Side-chain swaps in a minibinder against a Megasphaera single-stranded DNA-binding protein

Target sequence: MNNVQLMGNLARDPKVSVTRTGKTLVRMTVACSETYKGRDGQAKEMTSFVPVTCWPPSSDLAQNFLKGDRVVVLGRFTTNSYEKDGTKRYYSEVTADYVGTVPKAAKAAAPGESFEDMGNAADDEEIPF

Starting binder, 63 residues: DDYRRFMRAYDKAFDLLAEAAANGKSVEEFRRILRDFARRNFYGEFAMPFMLKRYRRLMALDD

Modelled complex:
């Protein structure tokens, strides 16, 4: 059994590949934040940037996602290796089985919200790649 | 820093995959494109089989 569950915000707009017949492959980066208690008792925040690849049918939805969107991903953990200049390195990603957005509650019924609020969660974090 | 360099190269390799898919390139044509890219970038030949599997799977969806 290989199963991963993620919830977070897109760090940037997805990368989308489209074939001649309209089949899609999507690559996105999900910023997953968590809060923990530091040594001084203060709340601390840590953000993980998780690369995600989406195949059809999930890619058909994911191609329309935008930077800052809150997303849920159910998928599988994939580990691969590469070698450059004699050094073996590893990289990991999630292959999505299912994706979805979690819209802000009653966006159409909340006239006080601005578009800037939707994208702020990931804008201040340094993306490692 | 090597992780960042690789992941940036990986993103560029995905761009090559997207271009090849849009143009209907064969798996062997994409293999040559990717090999030339790997020689010039911090991508490594050991990462090529993974990207080639993706291209083969993606193009099989058109069949």
């Amino acid at each position: 059994m290989n199963n991963v569950q993620l919830m977070g915000n897109l760090a940037r707009d997805p990368k989308v590949s489209v074939t001649r017949t309209g089949k899609t492959l999507v690559r996105m980066t999900v910023a997953c934040s968590e809060t923990y208690k530091g040594r001084d008792g203060q709340a601390k925040e840590m953000t993980s940037f998780v690369p995600v690849t989406c195949w059809p049918p999930s890619s058909d939805l994911a191609q329309n996602f935008l930077k800052g969107d809150r997303v849920v991903v159910l998928g599988r953990f994939t580990t691969n290796s590469y070698e450059k200049d004699g050094t073996k390195r590893y990289y990991s990603e999630v292959t999505a089985d299912y994706v979805g957005t979690v819209p802000k509650a009653a966006k159409a019924a909340a006239p006080g919200e601005s578009f800037e609020d939707m994208g702020n969660a990931a804008d201040d974090e340094e993306i490692p790649f | 820093d090597d992780y960042r360099r690789f992941m940036r190269a990986y993103d560029k390799a995905f761009d090559l995959l997207a271009e090849a898919a849009a143009n209907g390139k064969s798996v062997e044509e994409f293999r040559r494109i990717l090999r030339d890219f790997a020689r010039r970038n911090f991508y490594g030949e050991f990462a090529m089989p993974f990207m080639l599997k993706r291209y083969r799977r993606l193009m099989a969806l058109d069949d």

The site consists mostly of target strands and their neighboring loops. Binder helix 1 lies against target Lys15, Leu25, Arg27, Tyr91 and Phe129, while helix 3 meets target Thr19, Trp55, Tyr82 and Glu93. All structures and outcomes here are computed predictions, not laboratory measurements. Each mutant is made from, and compared with, the best design so far, called the incumbent.

What does F14I+F50Y+R57F do? The mutant ranks far lower, with no reliable placement on the target. It removes the helix 1 ring lying against target Leu25 and Arg27, adds a hydroxyl near target Glu93, and replaces the arginine beside target Trp55. Any of these could be responsible.

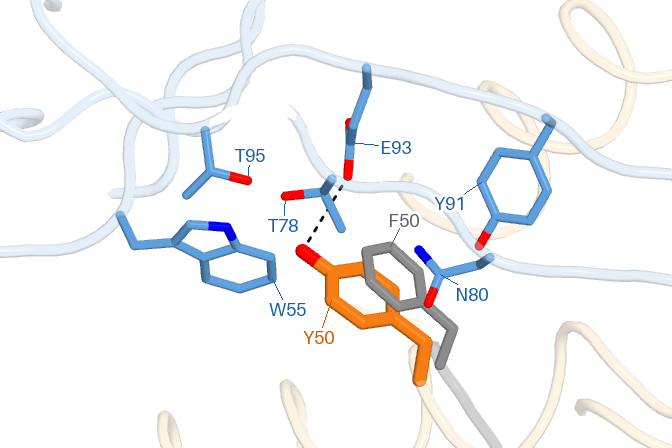
F50Y, with the old side chain gray, the new one orange, and target residues including Asn80, Tyr91 and Glu93 blue. These views use one predicted model apiece and draw its polar contacts as dashes; the text follows the consensus of the predictions, so the two can differ.

How does L61E+D62I fare? Predicted affinity falls sharply, and the binding geometry becomes uncertain. At the end of helix 3, a charge replaces the leucine touching target Lys23 and Pro56, and isoleucine cannot supply the aspartate's hydrogen bonds to target Thr19 and Thr21.

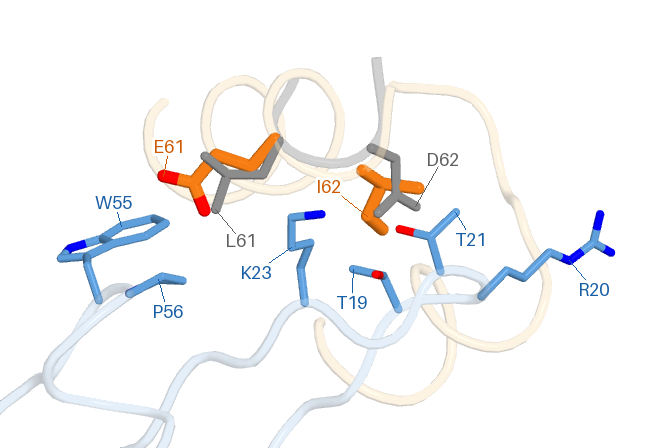
L61E+D62I laid onto the earlier pose, near target Thr19, Thr21, Lys23 and Pro56.

What happens with F46A, in helix 3? It is predicted to boost binding and becomes the incumbent. The phenylalanine touches target Tyr82 and Glu83, whereas alanine keeps only Glu83, and binder Asp15 now nestles against target Lys15. Less bulk may let the binder settle more comfortably.

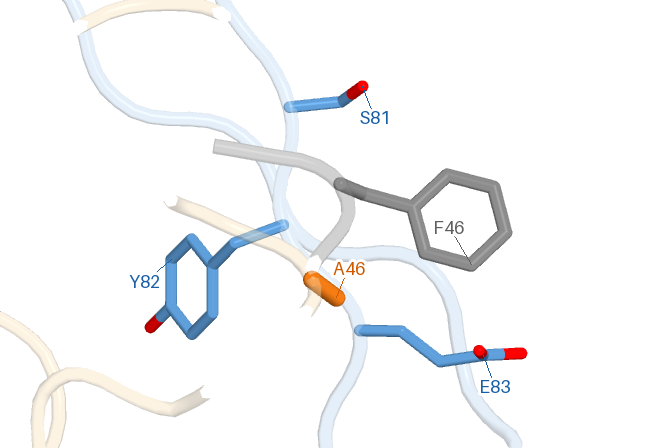
F46A beside target Ser81, Tyr82 and Glu83.

Does the loop swap F42P matter? The mutant ranks about the same and is not kept. Proline only grazes target Lys84, but binder Tyr43 takes over that contact. Other shifts may cancel out: binder Ala21 reaches target Thr19, while binder Arg54 loses its hydrogen bond to target Thr53.

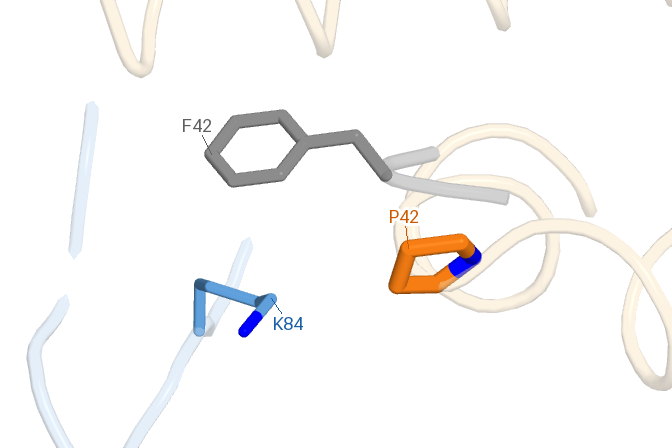
F42P beside target Lys84.

What about N23R, in helix 1? Predicted affinity is essentially unchanged, so the incumbent stays. Both residues hydrogen-bond to target Arg20 through the backbone, which may explain why the side chain matters little.

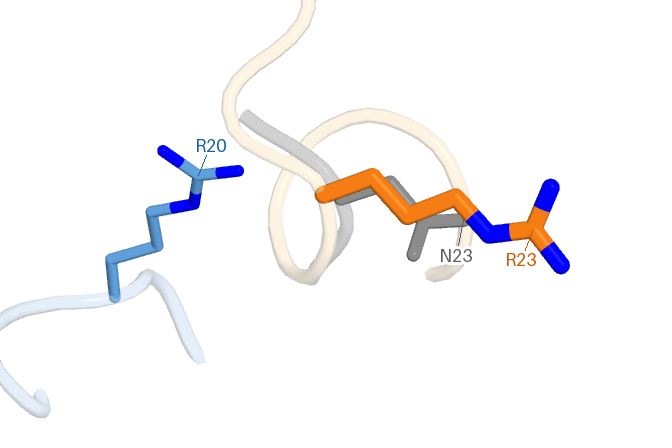
N23R beside target Arg20.

Where does R54K+R57A+L58M land? It ranks far lower and yields no dependable complex. All three original helix 3 residues rest against target Trp55. Binder Arg54 also forms a salt bridge with target Glu93 and a hydrogen bond with target Thr53. Lysine keeps the charge without arginine's flat, branched head, though the three swaps cannot be judged separately.

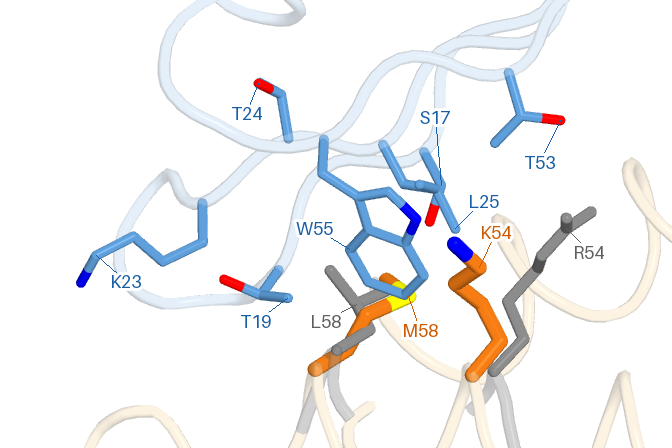
R54K+L58M laid onto the earlier pose, near target Thr19, Leu25, Thr53 and Trp55.

What follows from F14S+A18E+F50L? It is expected to reduce affinity greatly, and no clear binding mode emerges. The binder loses one ring against target Leu25 and Arg27 and another against target Asn80 and Tyr91. Glutamate may also crowd target Ser17, where a small alanine sits in the incumbent.

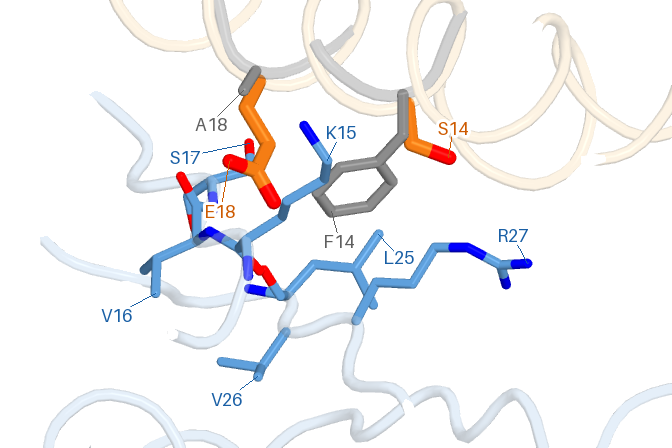
F14S+A18E laid onto the earlier pose, near target Lys15, Ser17, Leu25 and Arg27.

How does R57Y, in helix 3, compare? It ranks lower. Tyrosine leans on target Trp55 just as arginine does, so the contacts do not explain the drop.

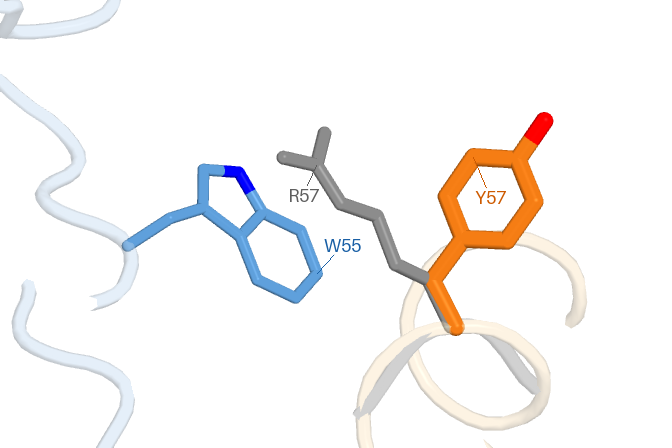
R57Y beside target Trp55.

What is the effect of N23R+F50N? Predicted affinity rises, and both swaps carry forward. Binder Asn50 hydrogen-bonds to target Tyr91, replacing the ring's packing against target Asn80 and Tyr91, while binder Arg23 hardly reaches target Arg20. Since N23R alone is neutral, F50N probably drives the gain, perhaps because a small amide suits this partly polar patch.

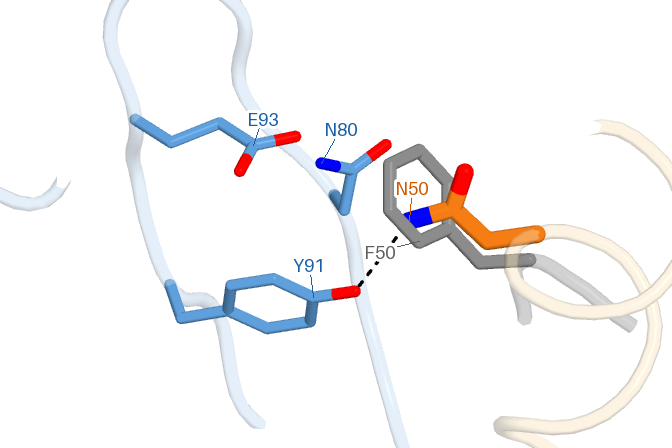
F50N among target Asn80, Tyr91 and Glu93.

Does L61V make a difference? It is predicted to diminish binding severely. Leucine touches target Lys23 and Pro56 and makes a backbone hydrogen bond to the former, but the shorter valine holds no lasting contact. Neighboring binder Asp62 also loses its hydrogen bonds to target Thr19 and Thr21, suggesting that leucine anchors the end of helix 3.

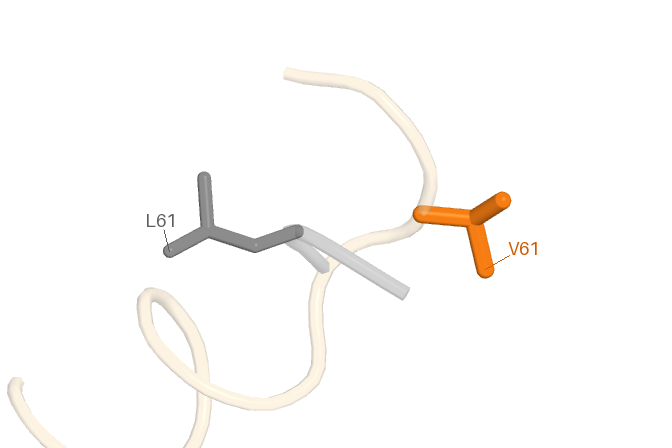
L61V, with the old binder laid onto the new pose and no target residue close enough to draw.

And D11S+N50H? This mutant ranks far lower, with its position on the target unresolved. Serine cannot reproduce binder Asp11's salt bridge to target Arg27, and the bulkier histidine may miss the hydrogen bond to target Tyr91. Either loss could matter.

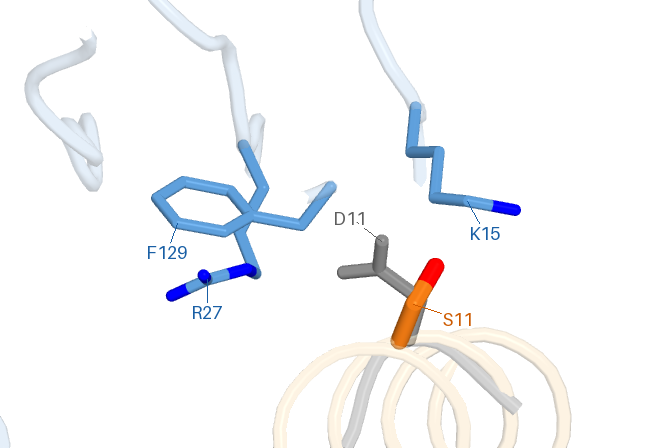
D11S laid onto the earlier pose, near target Lys15, Arg27 and Phe129.

What does R4H+F6M do in helix 1? Predicted affinity falls. Histidine keeps arginine's contact with target Pro128 and adds Phe129, but gives up a hydrogen bond to the backbone of target Glu125. Methionine still touches target Tyr82 and Tyr91, yet binder Asn50 loses its bond to the latter. Neither swap can be singled out.

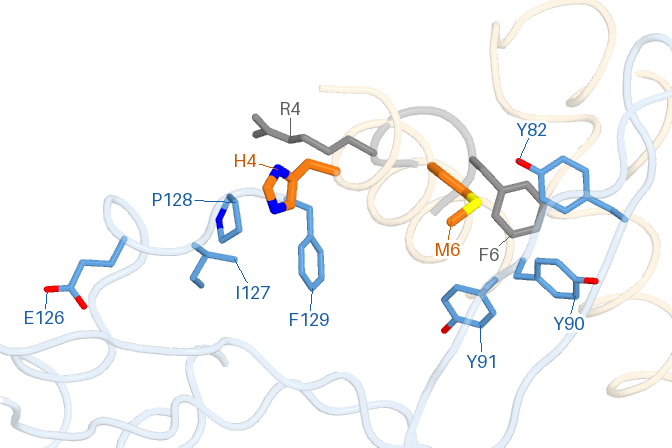
R4H+F6M near target Tyr82, Tyr91, Pro128 and Phe129.

How does F6I fare alone? It ranks far lower. Isoleucine still meets target Tyr82 and Tyr91, but binder Asn50 loses its hydrogen bond, and binder Tyr10 and Phe42 part from target Arg27 and Lys84, respectively. A flat ring probably seats against the two tyrosines better than either aliphatic replacement.

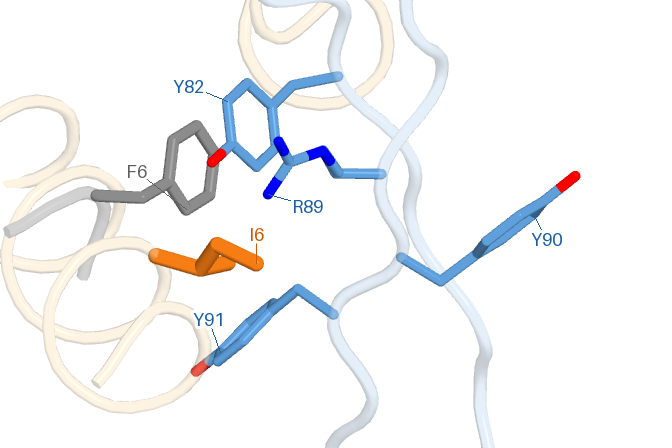
F6I beside target Tyr82 and Tyr91.

What comes of R4T+D62T? Predicted affinity falls steeply, leaving no trustworthy arrangement of the two chains. Threonine lacks arginine's reach toward target Glu125 and Pro128, and it also lacks the carboxylate that aspartate offers target Thr19 and Thr21. Either end of the binder could be the cause.

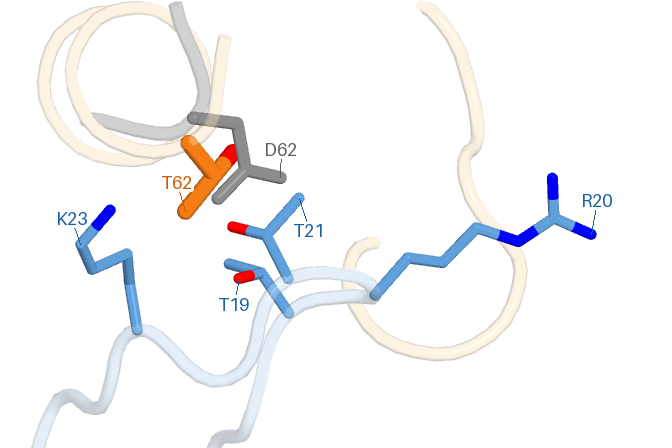
D62T laid onto the earlier pose, near target Thr19 and Thr21.

Where does Y3F+L17K, in helix 1, stand? It ranks far lower and cannot be placed reliably. Binder Tyr3, against target Tyr91 and Phe129, loses its hydroxyl. Binder Leu17 only brushes target Ser17 and Leu25, so lysine might instead disturb the binder's own packing, but the contacts leave the cause open.

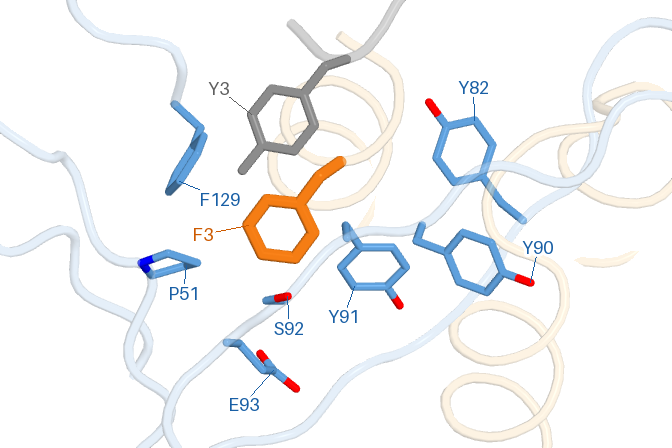
Y3F laid onto the earlier pose, near target Pro51, Tyr91 and Phe129.

What about R4I+F42P+D63Q? It is expected to enhance affinity and becomes the incumbent. Binder Ile4 keeps target Pro128 but releases Glu125, while binder Arg8 gains a hydrogen bond to that proline's backbone. Binder Tyr43 again takes over target Lys84, and binder Ala21 reaches target Thr19. Binder position 63 has no stable contact before or after. F42P alone is neutral in an earlier design, and no single swap can take the credit.

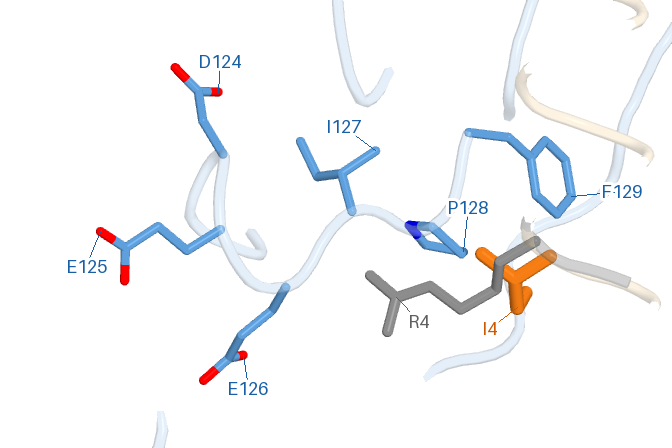
R4I near target Glu125, Pro128 and Phe129.

How does F14N+N50L compare? It is predicted to diminish binding greatly. Binder Phe14 spans target Lys15, Ser17, Leu25, Val26 and Arg27, whereas asparagine reaches only Arg27. Binder Leu50 touches target Asn80 but forfeits hydrogen bonds to target Tyr91 and the Ser81 backbone. Both losses plausibly contribute.

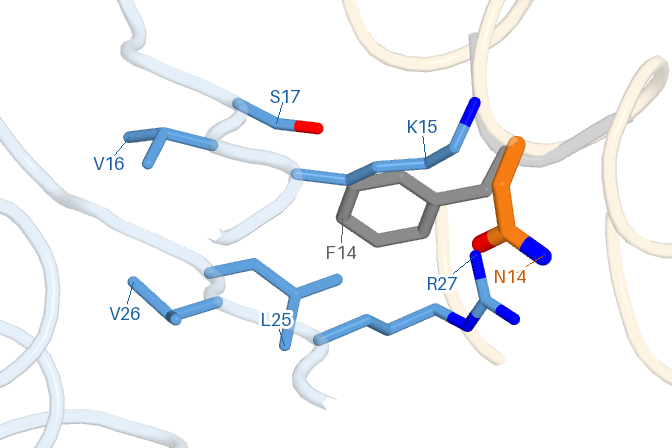
F14N near target Lys15, Ser17, Leu25 and Arg27.

The best design overall carries R4I+N23R+F42P+F46A+F50N+D63Q. It ranks far higher than the start, and its interface is predicted with confidence.

Final binder: DDYIRFMRAYDKAFDLLAEAAARGKSVEEFRRILRDFARRNPYGEAAMPNMLKRYRRLMALDQ

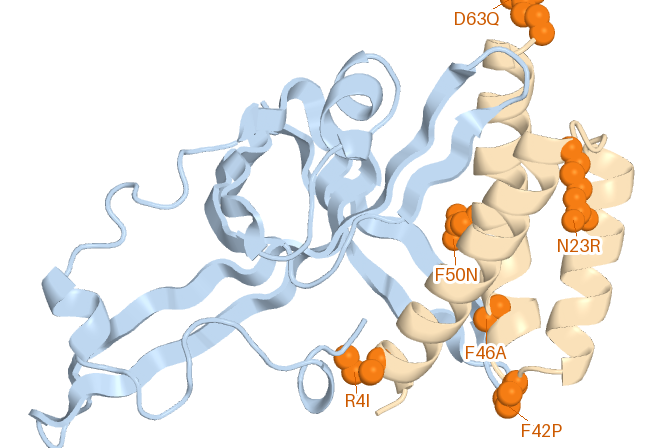
The whole final complex, with the target pale blue, the binder pale orange, and side chains that differ from the start as orange spheres.

What does this target want from a binder? On helix 1, the predictions favor an aromatic Phe6 against target Tyr82 and Tyr91. They also appear to favor a broad Phe14 across target Leu25 and Arg27, and an acidic Asp11 paired with that arginine, though this evidence comes from combined swaps.

On helix 3, they favor a small residue at 46, a hydrogen-bonding asparagine at 50 facing target Tyr91, and a leucine at 61 reaching target Pro56. Binder Arg54, Arg57 and Leu58 gather around target Trp55, and binder Asp62 bonds to target Thr19 and Thr21, although of these four positions only 57 is tested alone.

The clearest things to avoid are the beta-branched replacements Ile6 and Val61, followed by tyrosine at binder position 57. In these predictions, keeping a side chain hydrophobic is not enough, because its shape and reach also seem to hold neighboring hydrogen bonds in place.